# Design review: an antibody Fv against UPF0215 protein NEQ431

The target was UPF0215 protein NEQ431 from Nanoarchaeum equitans.

Target sequence: MKKFARFIGIDDGYFVRNVHKKTKLIGAITKHTILDGVLSREITIDGDDVSEKIIDMIKNSNHYYQIRGIILYGITFAGFNIADVELIYKNLGLPIIIVMERPPKDIFYKAIEKYKPNGIELIKKAGPIYKTKTPFGYTYYQVYGIDKDTASNIINNLAIVSKIPEPARVAHMIARGVTKGDSSKPRAGGDSNPGPAG

Starting heavy chain (HC) and light chain (LC), each numbered sequentially: VH: QVQLQESGPGLVKPSETLSLTCTVSGGSISDYYVHWVRQAPGKGLEWLGVIYYSGSTDYNTPFTSRLTISVDTSKNQFSLKLSSVTAADTAVYYCARDEYEVTYGSGYTYEGYFDYWGQGTLVTVSS VL: EIVLTQSPDFQSVTPKEKVTITCRASQSIGSYIHWYQQKPDQSPKLLIKYASESFSGIPSRFSGSGSGTDFTLTINSLEAEDAATYYCQQSDSWPYTFGQGTKLEIK

Computed backbone of the complex, before any changes:
Amino acid sequence: MKKFARFIGIDDGYFVRNVHKKTKLIGAITKHTILDGVLSREITIDGDDVSEKIIDMIKNSNHYYQIRGIILYGITFAGFNIADVELIYKNLGLPIIIVMERPPKDIFYKAIEKYKPNGIELIKKAGPIYKTKTPFGYTYYQVYGIDKDTASNIINNLAIVSKIPEPARVAHMIARGVTKGDSSKPRAGGDSNPGPAG
Amino acid sequence: QVQLQESGPGLVKPSETLSLTCTVSGGSISDYYVHWVRQAPGKGLEWLGVIYYSGSTDYNTPFTSRLTISVDTSKNQFSLKLSSVTAADTAVYYCARDEYEVTYGSGYTYEGYFDYWGQGTLVTVSS
Amino acid sequence: EIVLTQSPDFQSVTPKEKVTITCRASQSIGSYIHWYQQKPDQSPKLLIKYASESFSGIPSRFSGSGSGTDFTLTINSLEAEDAATYYCQQSDSWPYTFGQGTKLEIK
């Protein structure tokens, strides 16, 4: 199963608030850790459409029957466009793992309460945050439709160059490459995730 | 390379308004948040507030009635105004960069540390 | 607001010694603590981010540790150029706050 299992990693692209109205949503499908396909949609900055776009992108793909799980790079996309893991699971029947480099700050929850109060319930649906040790440090994650220990094993099998599993890492690189023109610019924090352009 | 440079009058009279500008060069200001931090002579660092590229702000509690931070995106400039100053407001004023990236998904969160600082500008409040 | 208390306030140290500076938060802040070095008449410079992650170009003798409320900056073999004031800063909650600083001098 591990060598031949397909996962889709999902992340959004670069955007500037008050300049851009939409940005890209990228799905990177891997067979184990080898890139096997790329899917894309557009999503609305601070909108409510990311869950429907994830469902549509996967359900209408040639890979749908082979995908065994969804790896989301965080629960927020394009600012405060927040994934509804319950809706996604009900429509696709696929387990969901949300990965992040660090647990959210108090500041994040306060910002959601102020600017996107209907998002609080969506965040609650994602359940508690767990952590797992990888060769690259601790990865923080939430699960829906899969137990935390199985998800920990999946993360560790797919985290080969960073603590972020390859499907999500590659989705992130592609999303930035197509929206900013260069995937090599480091994340905020710069050096926590350095690497050459992909 | 991104560079930040504070500018403004070095001497301000009590009860008047302190006004400073932070000019950003070598990069796009849409990629980060600018914070203002001050340091009284011989004292520690005090965070004043932050402005997002969108123009939204968060201020440290003691300053909410006196502080205005603004942005002029056409000039790549951030401004600080502190009204009704006293001798206690004498300090070196810094602008500092906090990157516009995320731990929990998209680009509304920030890293929370300051990787680039301006040189600082001393403002003395004196009669 | 979150109060950060550093210890010691001041330390006179001999080159090549191990130096430990602590920072205690008034409530849990996870790993959202950062360490800065400030030399006289200079802007602060970032050393350590997220409690233990070294910033680019920082000498390996600087390391950080801790989680929750208790954090430590360690200089394993002090060099003369390390004479400076050191600050911790938290980024978990508004307002961001700094510790009061720890001044290191060379004997």
């Amino acid at each position: 199963m591990k060598k031949f299992a397909r996962f889709i990693g999902i992340d959004d692209g670069y955007f500037v608030r008050n300049v851009h109205k939409k940005t890209k949503l990228i799905g990177a499908i891997t067979k184990h850790t080898i890139l096997d396909g790329v899917l894309s949609r557009e999503i609305t900055i601070d909108g409510d459409d990311v869950s429907e776009k994830i469902i549509d992108m996967i359900k209408n793909s040639n890979h749908y029957y082979q995908i065994r799980g969804i790896i989301l790079y965080g629960i927020t996309f394009a600012g405060f466009n927040i994934a509804d893991v319950e809706l996604i699971y009900k429509n696709l029947g696929l387990p969901i793992i949300i990965v992040m480099e660090r647990p959210p700050k108090d500041i994040f929850y306060k910002a959601i309460e102020k600017y996107k109060p209907n998002g609080i319930e969506l965040i609650k649906k994602a359940g508690p945050i767990y952590k797992t040790k990888t060769p690259f440090g601790y990865t923080y994650y939430q699960v829906y439709g899969i137990d935390k220990d199985t998800a920990s094993n999946i993360i560790n099998n797919l985290a080969i160059v960073s603590k972020i599993p390859e499907p999500a890492r590659v989705a992130h690189m592609i999303a930035r490459g197509v929206t900013k023109g260069d995937s090599s610019k480091p994340r905020a924090g710069g050096d926590s995730n350095p690497g050459p352009a992909g | 390379q991104v560079q930040l440079q504070e500018s403004g009058p070095g001497l301000v009279k009590p009860s008047e308004t302190l006004s400073l500008t932070c000019t950003v060069s070598g990069g796009s200001i849409s990629d980060y948040y600018v914070h203002w931090v001050r340091q009284a002579p011989g004292k520690g660092l005090e965070w004043l507030g932050v402005i997002y590229y969108s123009g939204s702000t968060d201020y440290n509690t003691p300053f909410t009635s006196r502080l205005t931070i603004s942005v002029d995106t056409s000039k790549n400039q951030f401004s600080l105004k502190l009204s009704s100053v006293t001798a206690a407001d004498t300090a070196v004023y810094y602008c500092a960069r906090d990157e516009y990236e995320v731990t929990y998904g998209s680009g509304y969160t920030y890293e929370g540390y300051f990787d680039y600082w301006g040189q600082g500008t001393l403002v003395t409040v004196s009669s | 607001e979150i109060v950060l208390t550093q210890s010691p306030d001041f330390q006179s140290v001999t080159p090549k010694e191990k130096v430990t500076i602590t920072c205690r938060a008034s409530q849990s802040i996870g790993s959202y603590i950062h360490w800065y070095q400030q030399k006289p008449d200079q802007s602060p410079k970032l050393l350590i981010k997220y409690a233990s992650e070294s910033f680019s170009g920082i000498p390996s003798r600087f390391s950080g540790s801790g989680s929750g409320t208790d954090f430590t900056l360690t200089i394993n073999s002090l060099e003369a150029e390390d004479a400076a004031t050191y600050y911790c800063q938290q980024s978990d909650s508004w307002p961001y706050t700094f510790g009061q600083g720890t001044k290191l001098e060379i004997k």

None of these antibodies was made or assayed, so all structures and binding effects are predictions.

## Step 1: HC Glu101Thr; LC Asp92Asn, Ser93Tyr

Combining HC Glu101Thr in CDR-H3 with LC Asp92Asn and Ser93Tyr in CDR-L3 was predicted to be neutral. The pose shifted, and HC Thr101 hydrogen-bonded to target Arg187, which the glutamate had only grazed. LC Asn92 kept the backbone bonds to target Asp106 and Ile107, and LC Tyr93 lay against Asp106 as serine had. The starting design was retained.

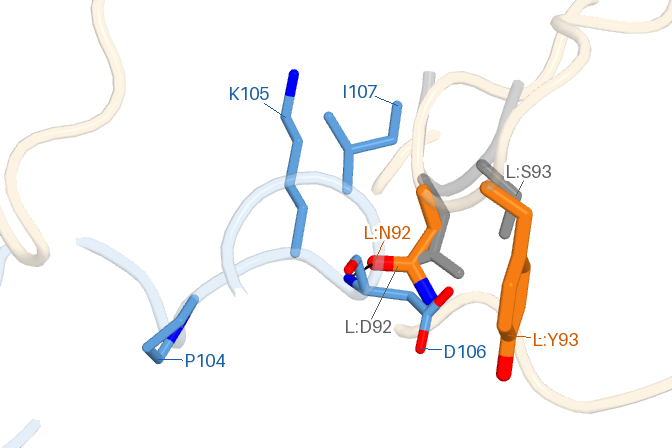
LC Asp92Asn and Ser93Tyr beside target Pro104 to Ile107, with old side chains gray, new ones orange and target residues blue. Dashes in these pictures mark polar contacts in a single prediction; the text counts only contacts that most of the models share.

## Step 2: HC Glu101Thr; LC Ser31Asp

HC Glu101Thr with LC Ser31Asp in CDR-L1 left predicted stability about the same. LC Asp31 formed a salt bridge with target Arg102 where serine had lacked a lasting partner, while HC Thr101 found none in the altered pose. Arg102 already paired with LC Glu53 in the starting design, so another acid may have added little. Neither mutation was kept.

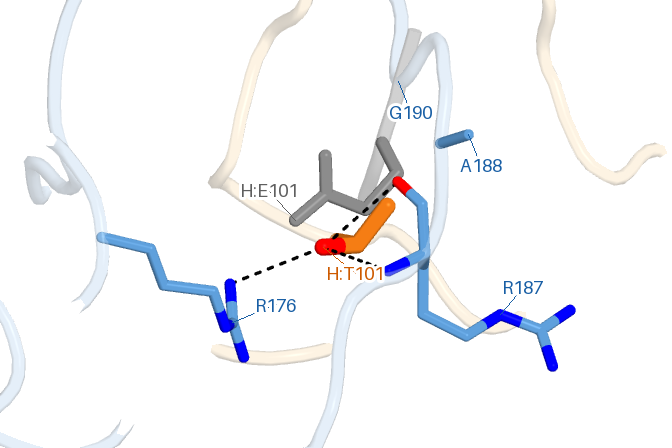
HC Glu101Thr with target Arg176, Arg187 and Ala188.

## Step 3: HC Tyr100Ser, Glu101Thr, Val102Arg

The CDR-H3 mutations HC Tyr100Ser, Glu101Thr and Val102Arg were together predicted to be neutral and were dropped. All three original residues had only skimmed the target. With the antibody repositioned, HC Ser100 and Thr101 hydrogen-bonded to target Arg187, and HC Arg102 formed salt bridges with target Asp11 and Asp12 while contacting Tyr73 and His172. It also sat near the positive target Arg187, and that repulsion may have offset the gains.

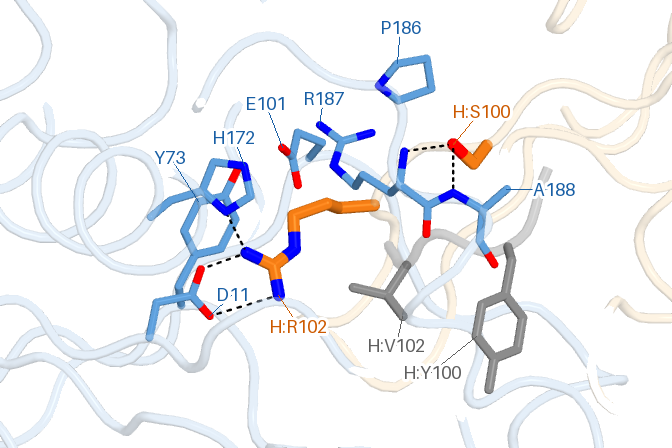
HC Val102Arg and Tyr100Ser among target Asp11, Tyr73, His172 and Arg187.

## Step 4: HC Tyr100His, Glu101Thr, Val102Lys, Tyr108Phe

HC Tyr100His, Glu101Thr, Val102Lys and Tyr108Phe, all in CDR-H3, were predicted to stabilize the complex, giving the best design so far. In a changed pose, HC Lys102 paired with target Asp11 and Asp12 and rested against Tyr73, strand residues that valine had not reached. HC His100 and Thr101 made little contact, and HC Phe108 met target Arg17 as tyrosine had. Lysine plausibly satisfied the acids without the repulsion suspected for arginine, although its contribution was not isolated.

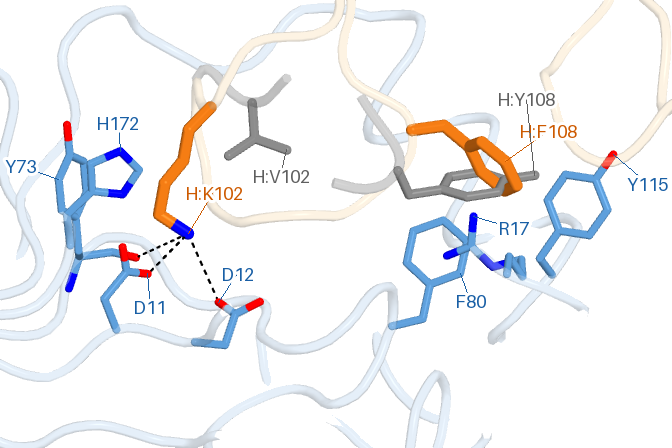
HC Tyr108Phe and Val102Lys with target Asp11, Asp12, Arg17 and Tyr73.

## Step 5: HC His100Thr; LC Asp92Asn

The prediction for HC His100Thr with LC Asp92Asn was neutral, so neither was adopted. Unlike histidine, HC Thr100 engaged the target, at Ala188 and the Arg187 backbone, but the pose moved and HC Tyr116 lost target Gly189. LC Asn92 reproduced the aspartate's bonds to the target backbone, suggesting that they needed no charge.

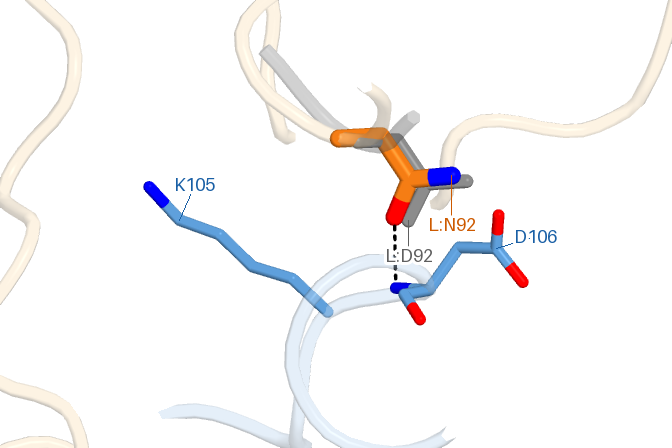
LC Asp92Asn next to target Lys105 and Asp106.

## Step 6: HC His100Tyr, Phe108Tyr

The reversions HC His100Tyr and Phe108Tyr were predicted to be neutral and were not kept. In a rearranged interface, HC Tyr100 lay along target Ser192 to Gly195, and HC position 108 left target Arg17 for a surface including Phe80, Ile107 and Phe108. Salt bridges to target Lys180 and Asp12 disappeared, perhaps balancing the new packing. The result pointed to HC Thr101 or Lys102 as the likelier source of the benefit in step 4.

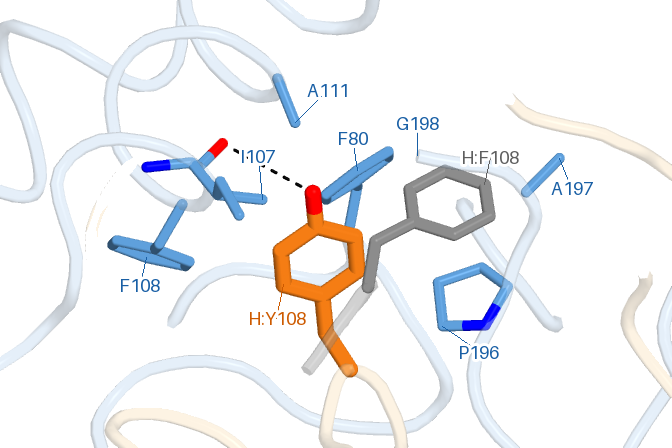
HC Phe108Tyr among target Phe80, Ile107, Phe108 and Ala111.

## Step 7: HC Ser30Thr, Thr103Glu, Phe108Trp, Tyr110Phe

HC Ser30Thr in CDR-H1, with HC Thr103Glu, Phe108Trp and Tyr110Phe in CDR-H3, was predicted to be beneficial, and this became the best design so far. Whereas HC Thr103 had leaned on target Arg102, the glutamate contacted Pro104 and bound both the charge and the backbone of Lys105. An acid suits this basic loop, but the credit could not be divided among the mutations.

HC position 30 went from grazing target Tyr14 to resting on Val16. HC Trp108 stayed against target Arg17, and HC Phe110 kept its backbone bond to target Lys105 while adding nonpolar contact with Ile107.

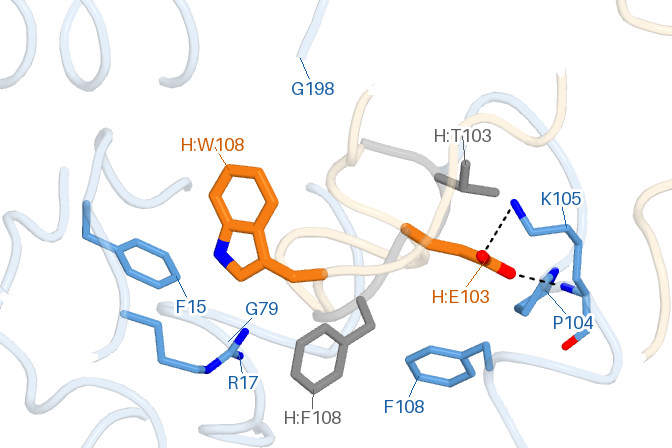
HC Phe108Trp and Thr103Glu with target Arg17, Pro104 and Lys105.

## Step 8: HC Ser106Asn

On its own, HC Ser106Asn in CDR-H3 was predicted to be neutral. Serine had hydrogen-bonded to target Asp12, Thr76, Ala78 and Gly79, whereas asparagine scarcely reached the target. As the pose changed, HC Gln1 and Tyr53 gained contacts and HC Glu103 lost some. The contacts did not clearly explain why these losses were tolerated. Serine stayed.

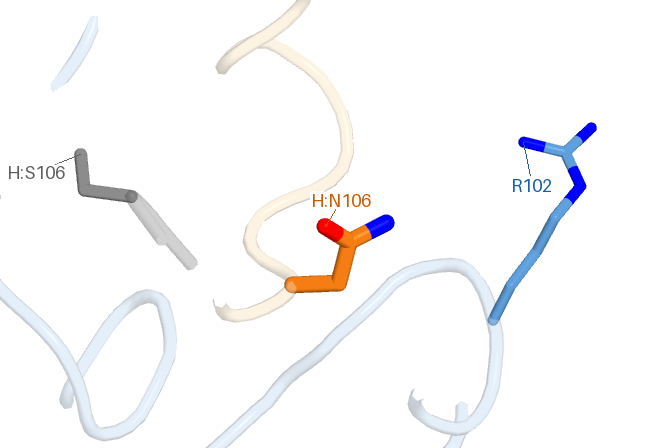
HC Ser106Asn near target Arg102, with the previous binder superimposed on the new pose.

## Step 9: HC Thr30Ser, Ser56Asp, His100Thr; LC Asp92Asn

No appreciable change in stability was predicted for HC Thr30Ser, Ser56Asp and His100Thr with LC Asp92Asn. In CDR-H2, HC Asp56 turned a marginal contact with target Tyr115 into a hydrogen bond, while HC Ser30 and Thr100 bonded to target Tyr14 and Lys185, respectively. The shifted pose cost HC Glu103 its packing against target Pro104 and Lys105, possibly cancelling the gains. The set was dropped.

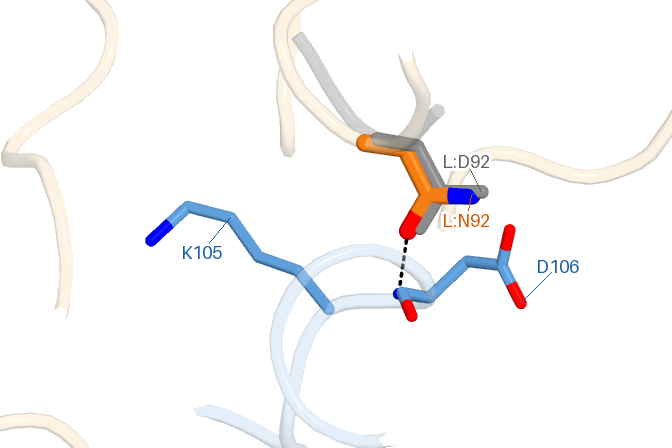
LC Asp92Asn alongside target Lys105 and Asp106.

## Step 10: HC Thr109Ile; LC Asp92Asn

Pairing HC Thr109Ile in CDR-H3 with LC Asp92Asn was predicted to be neutral, and neither was carried forward. HC Thr109 had only brushed target Lys105, whereas isoleucine found a hydrophobic partner in Phe80. However, the antibody moved, and HC Ser106 and Gly107 lost hydrogen bonds, which may have made this an even trade. LC Asn92 bonded as aspartate had.

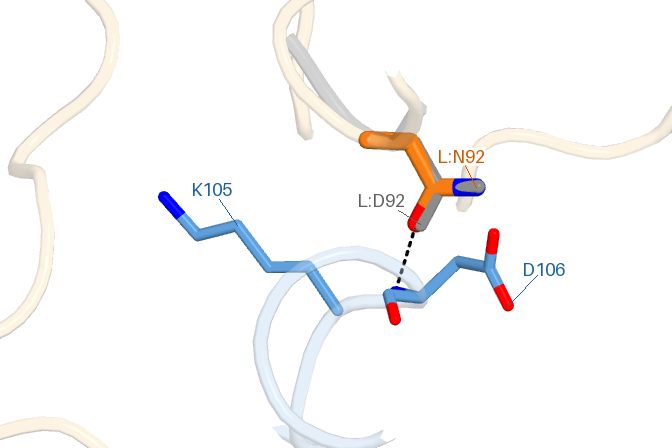
Target Lys105 and Asp106 beside LC Asp92Asn.

## Step 11: HC Ser56Asp, Thr109Ile; LC Asp92Asn

HC Ser56Asp and Thr109Ile with LC Asp92Asn gave a neutral prediction, leaving the best design so far unchanged. This time HC Ile109 settled against target Lys105 and Phe108, HC Asp56 hardly reached target Tyr115, and LC Asn92 preserved the backbone bonds. Losses elsewhere, including the salt bridge from HC Lys102 to target Asp12, may have offset the extra packing.

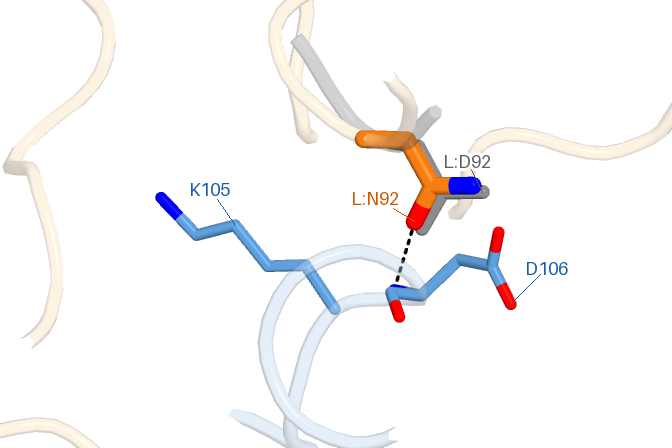
LC Asp92Asn shown with target Lys105 and Asp106.

## Step 12: HC Ser54Thr, Ser56Asp

The CDR-H2 mutations HC Ser54Thr and Ser56Asp were predicted to stabilize the complex, producing a new best design so far. The serines had made only glancing contact with target Asn18 and Tyr115. Now HC Thr54 sat against target Arg17, HC Asp56 sat against target Tyr115, and HC Tyr53 gained a bond to the Arg17 backbone, although some backbone bonds to target Thr76 were lost. Since HC Asp56 had also appeared in neutral combinations, threonine's added methyl group, or the pairing itself, may have mattered.

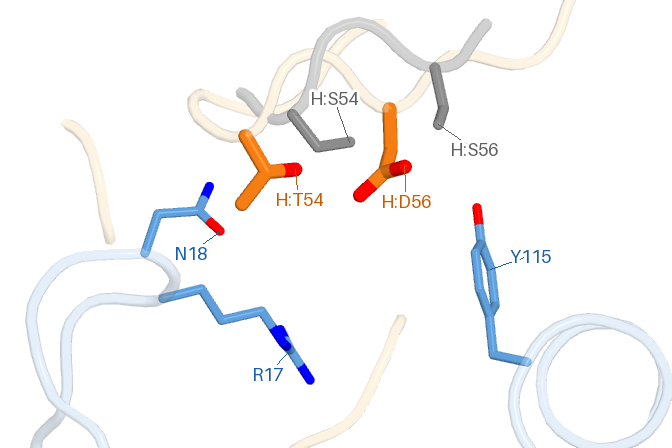
HC Ser54Thr and Ser56Asp with target Arg17, Asn18 and Tyr115.

## Step 13: HC Asp31Val; LC Ser91Glu

HC Asp31Val in CDR-H1 with LC Ser91Glu in CDR-L3 was predicted to be strongly deleterious and was rejected. The antibody could not be placed reliably, so only the old contacts offered clues. Valine could not replace the salt bridge from HC Asp31 to target Lys180, and glutamate may have been too large or too charged where LC Ser91 had skirted target Lys105 and Ile107. Either mutation, or both, could have been responsible.

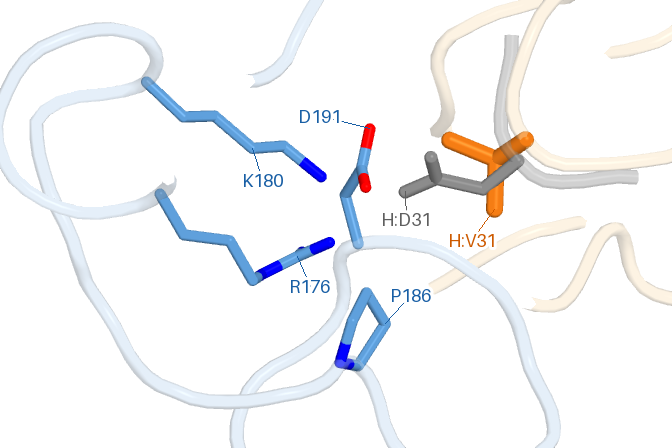
HC Asp31Val with target Arg176, Lys180, Pro186 and Asp191.

## Step 14: HC Tyr104Val; LC Phe55His

Together, HC Tyr104Val in CDR-H3 and LC Phe55His in CDR-L2 were predicted to destabilize the complex and were discarded. Valine still touched target Ile75, Met100 and Pro104, but lost tyrosine's contact with Phe108 and its hydrogen bonds to Gln142 and the Ile75 backbone. LC position 55 exchanged target Gly189 for Asp191. An underfilled site around HC Val104 seemed the likelier cause, though the mutations were not separated.

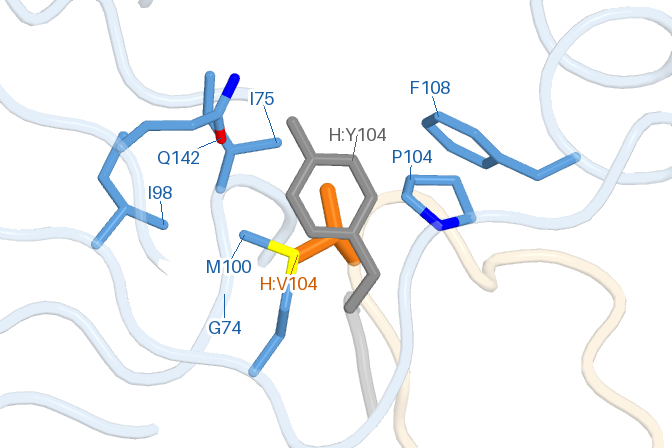
HC Tyr104Val among target Ile75, Met100, Pro104, Phe108 and Gln142.

## The final design and what the target wants

The best design overall came from step 12 and accumulated the mutations of steps 4, 7 and 12. It was predicted to form a far more stable complex than the starting design, with a confidently modelled interface.

Final sequence: VH: QVQLQESGPGLVKPSETLSLTCTVSGGSITDYYVHWVRQAPGKGLEWLGVIYYTGDTDYNTPFTSRLTISVDTSKNQFSLKLSSVTAADTAVYYCARDEHTKEYGSGWTFEGYFDYWGQGTLVTVSS VL: EIVLTQSPDFQSVTPKEKVTITCRASQSIGSYIHWYQQKPDQSPKLLIKYASESFSGIPSRFSGSGSGTDFTLTINSLEAEDAATYYCQQSDSWPYTFGQGTKLEIK

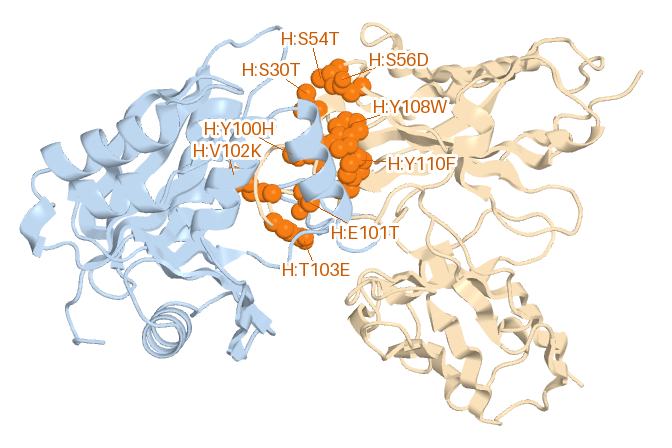
The whole final complex, with the target pale blue, the binder pale orange and side chains that differ from the start as orange spheres.

The predictions favored an interface built around CDR-H3. It placed lysine at HC 102 against target Asp11 and Asp12, an acid at HC 103 beside the basic target loop (finally pairing with Arg102), and tyrosine at HC 104 against target Ile75, Met100, Phe108 and Gln142. Aromatic residues covered nearby helical positions: HC Trp108 ended on target Ala111 and Tyr115, while HC Phe110, LC Trp94 and LC Tyr96 gathered around target Ile107.

Around this core, the favored design had threonines at HC 30 and 54 against target Val16 and Arg17, and acids at HC 31, HC 56 and LC 53 facing target Lys180, Tyr115 and Arg102, respectively. LC 92 bonded to the target backbone as either aspartate or asparagine.

The predictions argued against shrinking HC Tyr104, removing the charge of HC Asp31 or placing glutamate at LC 91, although each warning came from a double mutant. They also gave little reward for extra contacts with the target's tail from Arg187 onward, which changed from pose to pose.